The target is a DUF6894 family protein from Phenylobacterium sp., possibly a single domain of it.

Target sequence: MARYYFHAENGRRVVDEQGSDYENDAAARHAALRLLCEMLPMMEQHLWRGRPARVLVTNAAQEEVFVLTVEATASDI

Starting nanobody, numbered sequentially along the chain: QVQLQESGGGLVQAGGSLRLSCAASGSISSFNLTTWYRQAPGKQREWVATMWSDGDTDYASSVEGRFTLSRDNAKNTVYLQMNSLKPEDTAVYYCNLLDTPRSYWGQGTQVTVSS

Here is the predicted structure of the unmutated complex.
């Protein structure tokens, strides 16, 4: 079990001060995917304005473990 | 644990107004987001509006200018004021509280707009 912190970003940073315990990094990646999926509907307008949806995950030492990013890119061929 | 209670739904004529409430009880961190979604029969759930923990708000284009979020921090309640209602606003409205990474849902409240 390790403590992970899930910070959301959509033009503003939304900080997770409590954290949650997961067995390992793989479990934390799965949780971050679930969180991102729940956030995407509210972030849609920002995505098309060039603001990526991000979930930054840190450990108890406040070190980055991984980042998930969703970015919308329009094709202007 | 957090519990959400939605209220304020009902039947209203087109052009009318309703105010929905999403009251949260329990322990909530200083960081959270409150989001309203809606789902009409036979359609996918649609994002409506979000209030960020700092009070900033975002609205879907279909409701912008007609719907307004507000918050009473003493009551841990977020309100959705819905004005100039149209028949296409008819749906079950759901409140979601994201107290990162935990997500909580209300049971939904029916809004019906008659022509």
């Amino acid at each position: 079990m390790a403590r992970y912190y899930f910070h959301a970003e959509n033009g503003r940073r939304v900080v997770d001060e409590q954290g949650s315990d997961y067995e390992n990094d793989a479990a934390a990646r799965h949780a971050a995917l679930r969180l991102l999926c729940e956030m995407l509907p509210m972030m849609e307008q920002h995505l098309w304005r060039g603001r990526p949806a991000r979930v930054l995950v840190t450990n108890a030492a406040q070190e980055e473990v991984f980042v998930l990013t969703v970015e919308a890119t329009a094709s202007d061929i | 644990q957090v519990q959400l209670q939605e209220s304020g739904g009902g039947l209203v004529q087109a052009g009318g107004s309703l105010r929905l409430s999403c009251a949260a009880s329990g322990s909530i961190s200083s960081f959270n987001l409150t989001t309203w979604y809606r789902q009409a029969p036979g359609k996918q759930r649609e994002w409506v509006a979000t209030m960020w923990s700092d009070g900033d708000t975002d609205y879907a284009s279909s409701v912008e200018g007609r719907f307004t979020l507000s918050r009473d921090n003493a009551k841990n309640t977020v309100y959705l004021q819905m004005n100039s209602l149209k028949p296409e606003d008819t749906a079950v409205y759901y409140c979601n509280l994201l107290d990162t990474p935990r997500s909580y849902w209300g049971q939904g409240t029916q809004v019906t707009v008659s022509s």

All structures and binding outcomes here are computed predictions, and none has been measured in an experiment.

Phe31→Met, in the binder's CDR1, gives a predicted gain over the starting design. Methionine lies against target Val14 and Val15 just as the ring does, and its flexible chain may fit this loop more easily. Elsewhere, binder Trp52 reaches target Met39, binder Asp58 takes over from Asp54 in a salt bridge with target Arg12, and binder Ser30 loses its hydrogen bond to target Glu17. This mutant becomes the working design.

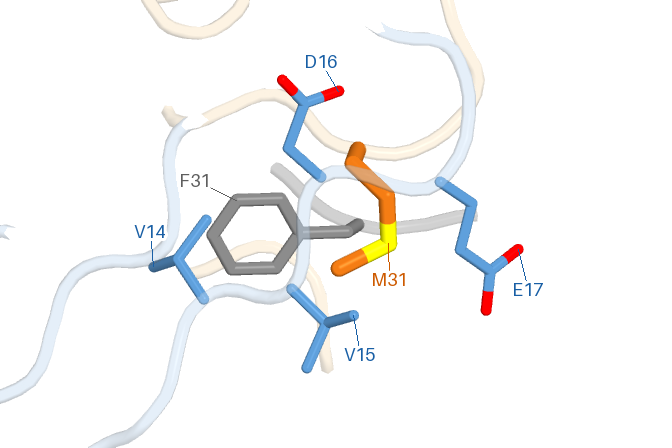
Phe31→Met beside target Val14, Val15, Asp16 and Glu17, with the old side chain gray, the new one orange and target residues blue. Throughout, dashed lines are the polar contacts of just the one model drawn; the description keeps to bonds found in a majority of the models.

With Ser103→Thr in CDR3, predicted affinity falls. Both side chains touch target Glu38 and hydrogen-bond to it, so the local contacts do not explain the loss. The added methyl may shift the binder, since its Thr50 and Trp52 lose contact with target Met42, and Trp52 also leaves target Met39. Ser103 stays.

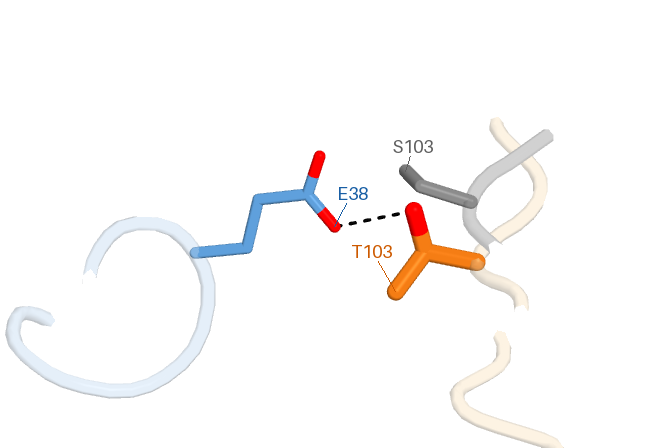
Ser103→Thr next to target Glu38.

Pro101→Met + Ser103→Asn scores far below the working design, and the mutant cannot be placed reliably on the target. In the working design, Pro101 rests against target Phe6, Tyr22 and Leu35, while Ser103 bonds to target Glu38. Losing proline's rigid ring may loosen CDR3, and asparagine may have the wrong reach for the glutamate, but the two effects cannot be separated.

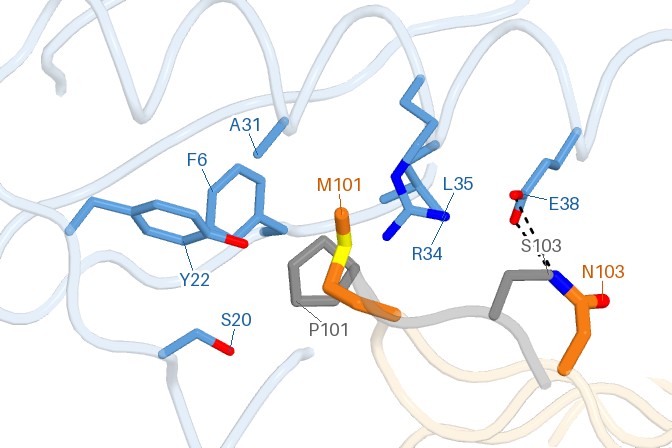
Pro101→Met + Ser103→Asn among target residues including Phe6, Tyr22, Leu35 and Glu38.

Leu33→Arg + Ser103→Gly is predicted to be severely damaging, and no dependable complex emerges. Arginine puts a charge where CDR1's Leu33 meets the nonpolar target Val14, and glycine removes the hydroxyl that bonds to target Glu38. Either could account for the loss, and neither is kept.

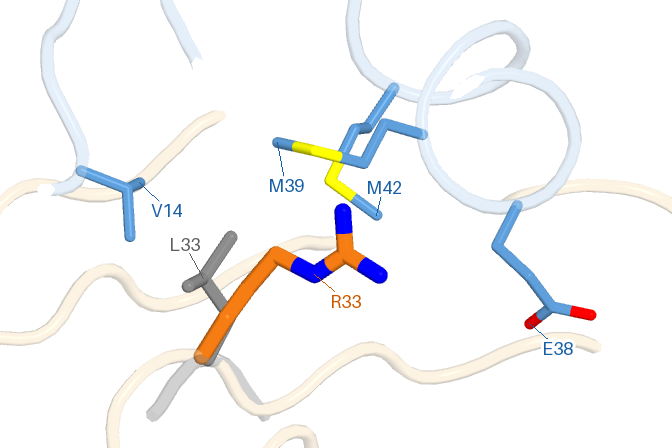
Leu33→Arg laid onto the working design's pose, near target Val14, Glu38, Met39 and Met42.

For Asp58→Ile + Thr100→Ser, predicted binding is much weaker. The mutant's placement is uncertain, so only the old contacts offer clues. Isoleucine cannot reproduce the salt bridge from CDR2's Asp58 to target Arg12. Serine keeps the hydroxyl that Thr100 offers to the backbone of target Phe6, but lacks the methyl that probably supplies the contact with target Leu35.

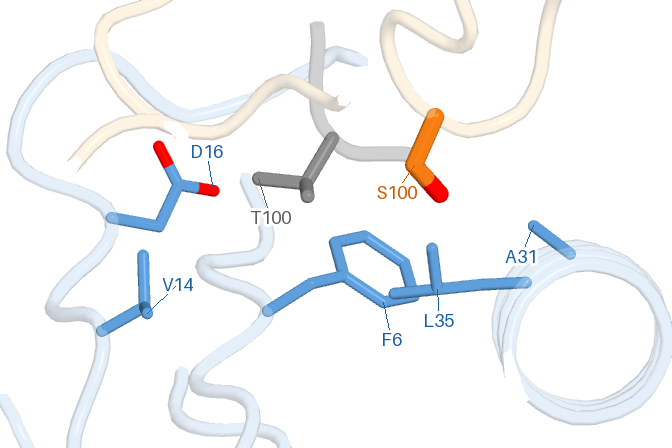
Thr100→Ser with target Phe6, Val14, Asp16, Ala31 and Leu35.

Thr35→Trp + Pro101→Ser brings a large predicted loss, with no trustworthy bound arrangement. Binder Thr35 sits against target Met42, where there may be no room for tryptophan. Serine also replaces the nonpolar ring facing target Phe6, Tyr22 and Leu35 with a small polar group. The working design still carries only Phe31→Met.

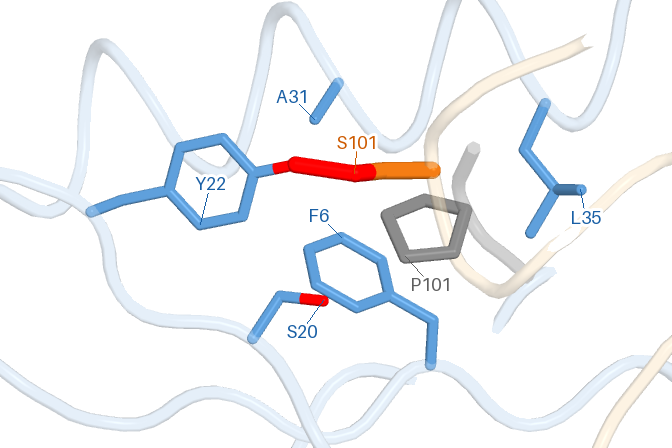
Pro101→Ser with target Phe6, Ser20, Tyr22, Ala31 and Leu35.

With Asp54→Glu + Asp99→Asn, predicted affinity rises sharply. Position 54, in CDR2, makes no lasting target contact with either side chain. In CDR3, Asn99 grazes target Gln18, whereas Asp99 has no regular partner, and binder Trp52 adds a contact with target Met43. These small changes hardly explain so large a gain. Removing a negative charge may help against a site that includes target Asp16, Glu17 and Glu38, but neither replacement is tested alone. Both enter the working design.

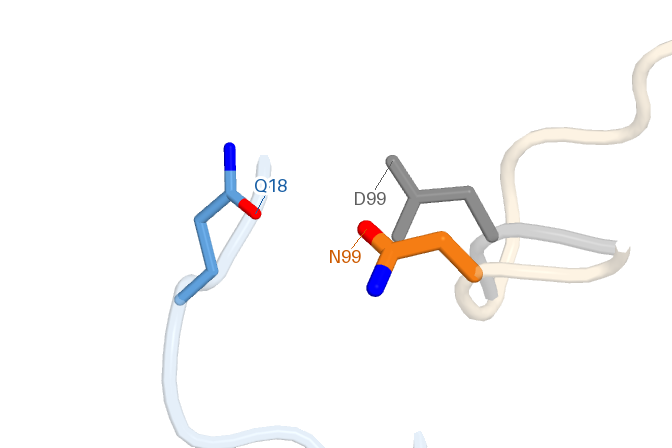
Asp99→Asn beside target Gln18.

Thr100→Gly is predicted to be tolerated, scoring about level with the working design. Glycine gives up the hydrogen bond to the backbone of target Phe6 and only brushes target Phe6, Asp16 and Leu35. New contacts may compensate: binder Arg102 bonds to the backbone of target Gly19, and binder Leu98 meets target Glu38. With no clear gain, Thr100 stays.

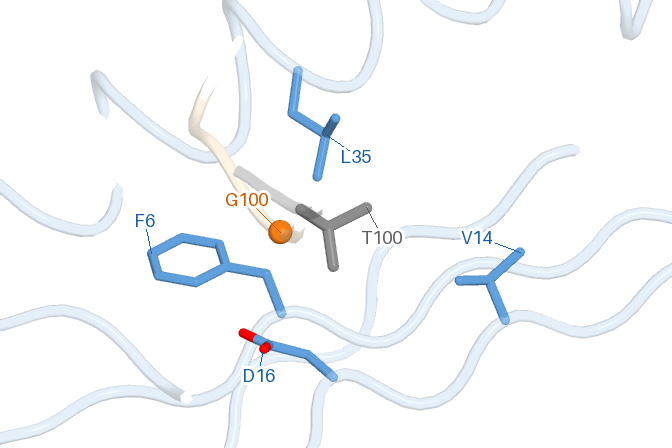
Thr100→Gly with target Phe6, Val14, Asp16 and Leu35.

Thr100→Gln scores below the working design. Glutamine retains the bond to the backbone of target Phe6, adds one to the backbone of target Val14, and lies against target Phe6 and Leu35. The contacts alone would suggest an improvement, so the cost may lie in confining a long polar side chain in a partly nonpolar site.

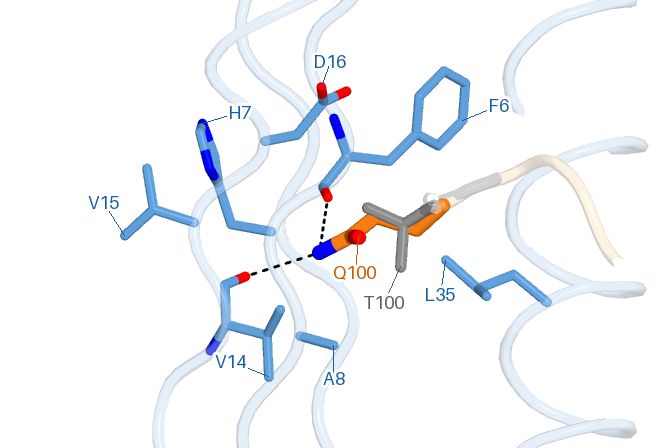
Thr100→Gln among target residues including Phe6, Val14 and Leu35.

Predicted binding is weaker for Ser53→Gly + Ser103→Ala. In CDR2, glycine loses the serine's faint contacts with target Arg13 and Val14. Ala103 touches target Glu38 but has no hydroxyl to bond with it. Binder Arg102 also loses a hydrogen bond to target Ser20, and binder Trp52 parts from target Met42. The missing polar contacts are a plausible cause, though a looser CDR2 may contribute.

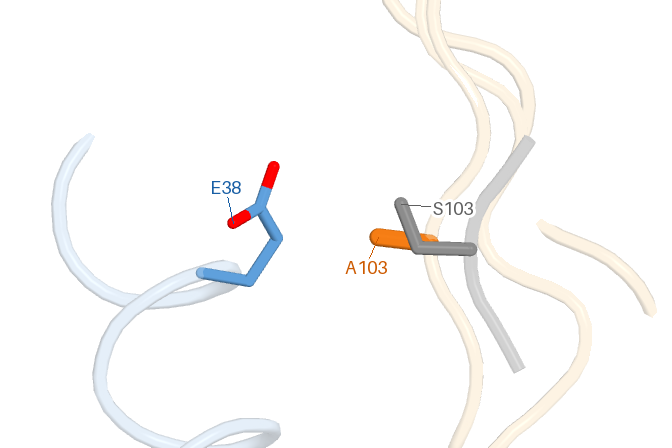
Ser103→Ala next to target Glu38.

Asn32→Arg, in CDR1, produces a large predicted loss. Neither side chain holds a consistent contact with the target, and the only addition is a nonpolar contact between binder Ser103 and target Glu38. The contacts leave this result unexplained, although an effect on the shape of CDR1 is possible. Asn32 is retained.

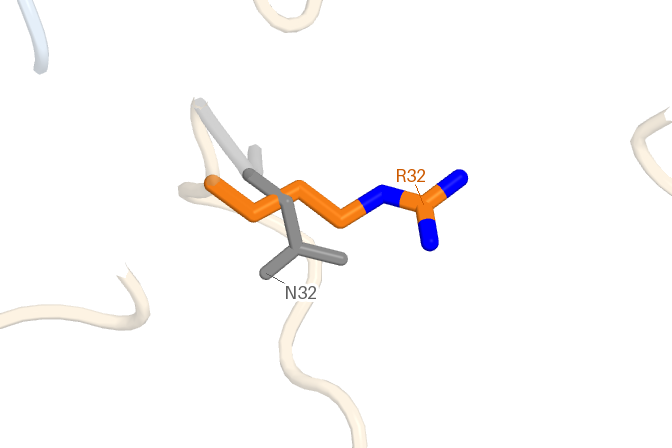
Asn32→Arg, with no target residue close enough to be drawn.

With Ser30→Thr + Ser103→Ala, predicted affinity falls steeply. Position 30, in CDR1, has no stable target partner before or after. As in the earlier alanine mutant, the hydrogen bonds from binder position 103 to target Glu38 and from binder Arg102 to target Ser20 disappear. New contacts from binder Tyr37 to target Pro41 and binder Leu98 to target Glu38 apparently do not make up for them. Why this pair suffers more than the earlier one is unclear.

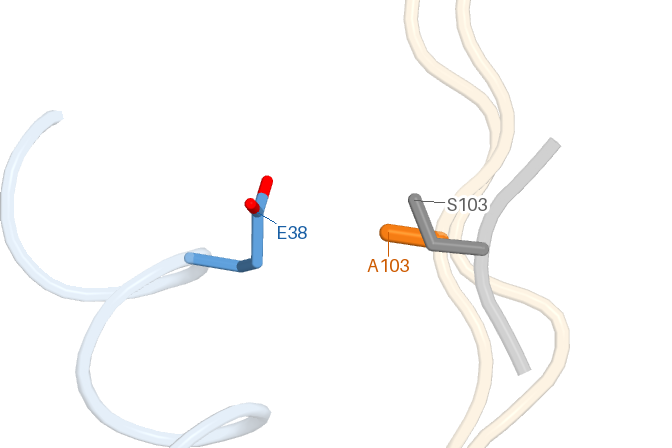
Ser103→Ala and target Glu38.

Thr35→Ser + Leu98→Val is predicted to be advantageous. Both side chains shrink: Ser35 only skims target Met42, and Val98 keeps a light touch on target Leu35, where leucine lies against both Leu35 and Met39. Meanwhile the binder's framework engages, with Tyr37 meeting target Pro41 and Trp105 both touching and hydrogen-bonding to target Glu38. The smaller residues may let this helical part of the target settle closer to the framework. Both replacements join the working design.

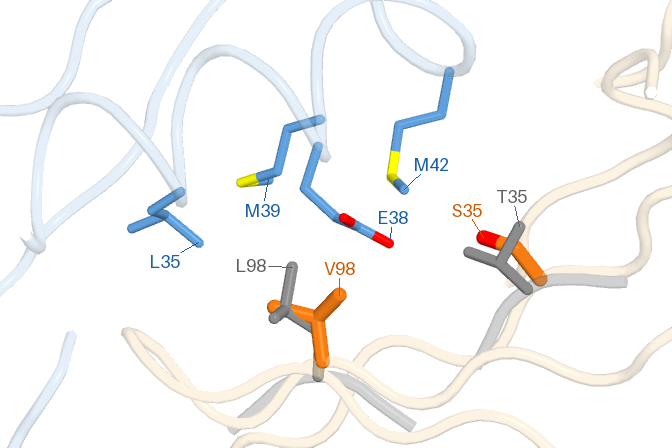
Thr35→Ser + Leu98→Val with target Leu35, Glu38, Met39 and Met42.

Thr100→Tyr makes predicted binding far weaker and leaves the binder without a credible placement. Threonine fits against target Phe6 and Leu35 while bonding to the Phe6 backbone, and an aromatic ring probably overfills that space. A size limit would agree with glycine being tolerated and glutamine scoring lower.

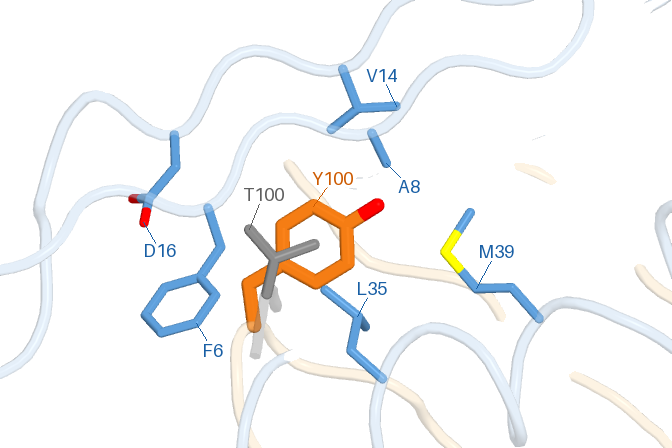
Thr100→Tyr among target residues including Phe6, Val14, Leu35 and Met39.

Ser30→Thr + Val98→Leu leaves predicted affinity essentially unchanged. Thr30 finds no regular partner, while leucine recovers its contacts with target Leu35 and Met39. Target Glu38 bonds to binder Asn96 instead of Trp105, and binder Tyr37 and Trp47 lose target Pro41 and Gln45, respectively. This looks like an even trade between CDR3 and framework contacts, and the working design keeps Ser30 and Val98.

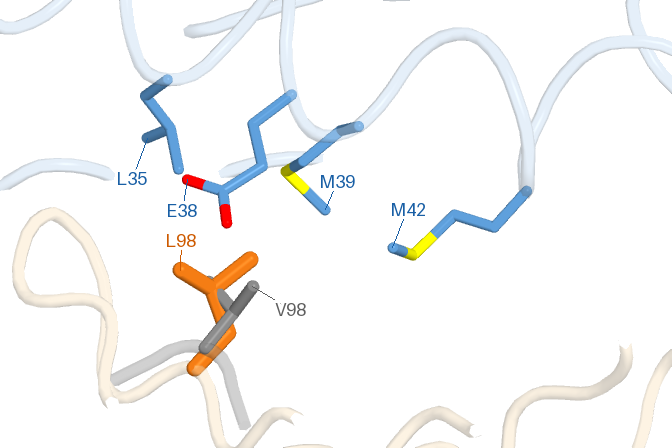
Val98→Leu with target Leu35, Glu38, Met39 and Met42.

Asp56→Glu + Pro101→Gly scores far below the working design. In CDR2, Glu56 still touches target Arg12 but loses the salt bridge despite keeping the charge, and the backbone of binder Thr57 loses its bond to that arginine. Gly101 makes only glancing contacts in place of proline's fit against target Phe6 and Tyr22. Binder Thr100 also moves from target Phe6 toward Gln18 and Ser20. Both loops are disturbed, so the loss cannot be assigned to one replacement, and neither is kept.

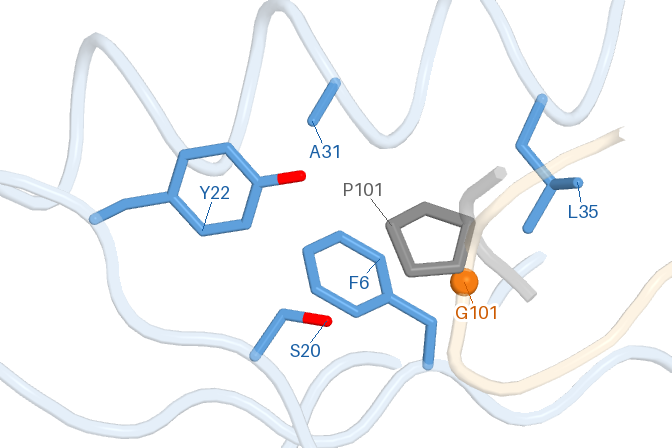
Pro101→Gly with target Phe6, Ser20, Tyr22, Ala31 and Leu35.

The best design overall carries Phe31→Met + Thr35→Ser + Asp54→Glu + Leu98→Val + Asp99→Asn. Its predicted binding is far stronger than that of the starting nanobody, and its interface is modelled with confidence.

Final sequence: QVQLQESGGGLVQAGGSLRLSCAASGSISSMNLTSWYRQAPGKQREWVATMWSEGDTDYASSVEGRFTLSRDNAKNTVYLQMNSLKPEDTAVYYCNLVNTPRSYWGQGTQVTVSS

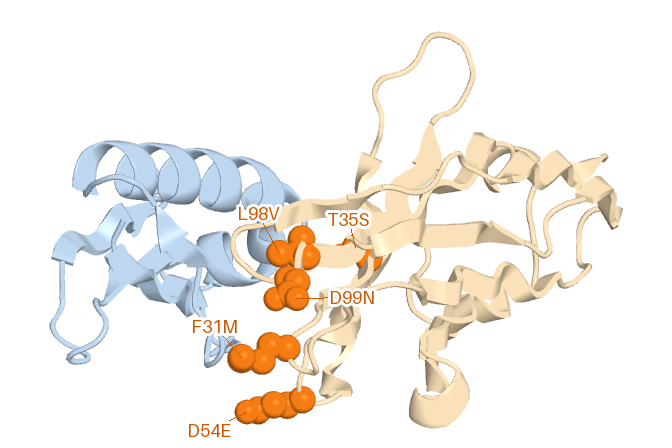
The whole final complex, with the target pale blue, the binder pale orange and side chains that differ from the start as orange spheres.

The predictions favor a binder that covers the target's nonpolar helical patch around Met39, Pro41, Met42 and Met43 with aromatic and aliphatic groups, here from binder Leu33, Tyr37, Trp47, Thr50 and Trp52. Beside target Val15, methionine is preferred to phenylalanine at binder position 31. Polar anchors surround this core: short acidic side chains at binder positions 56 and 58 pair with target Arg12, while binder Ser103 and Trp105 hydrogen-bond to target Glu38. Near target Phe6 and Tyr22, the favored CDR3 has a small residue at 100 followed by proline.

Smaller side chains at binder positions 35 and 98 are favored as a pair, as are Glu54 and a neutral Asn99. The predictions argue against long or bulky residues at 100 and arginine at 32. Every mutant that replaces Ser103, Pro101, Asp56 or Asp58 also scores lower, as do those with Arg33 or Trp35, although all of that evidence except Ser103→Thr comes from paired replacements.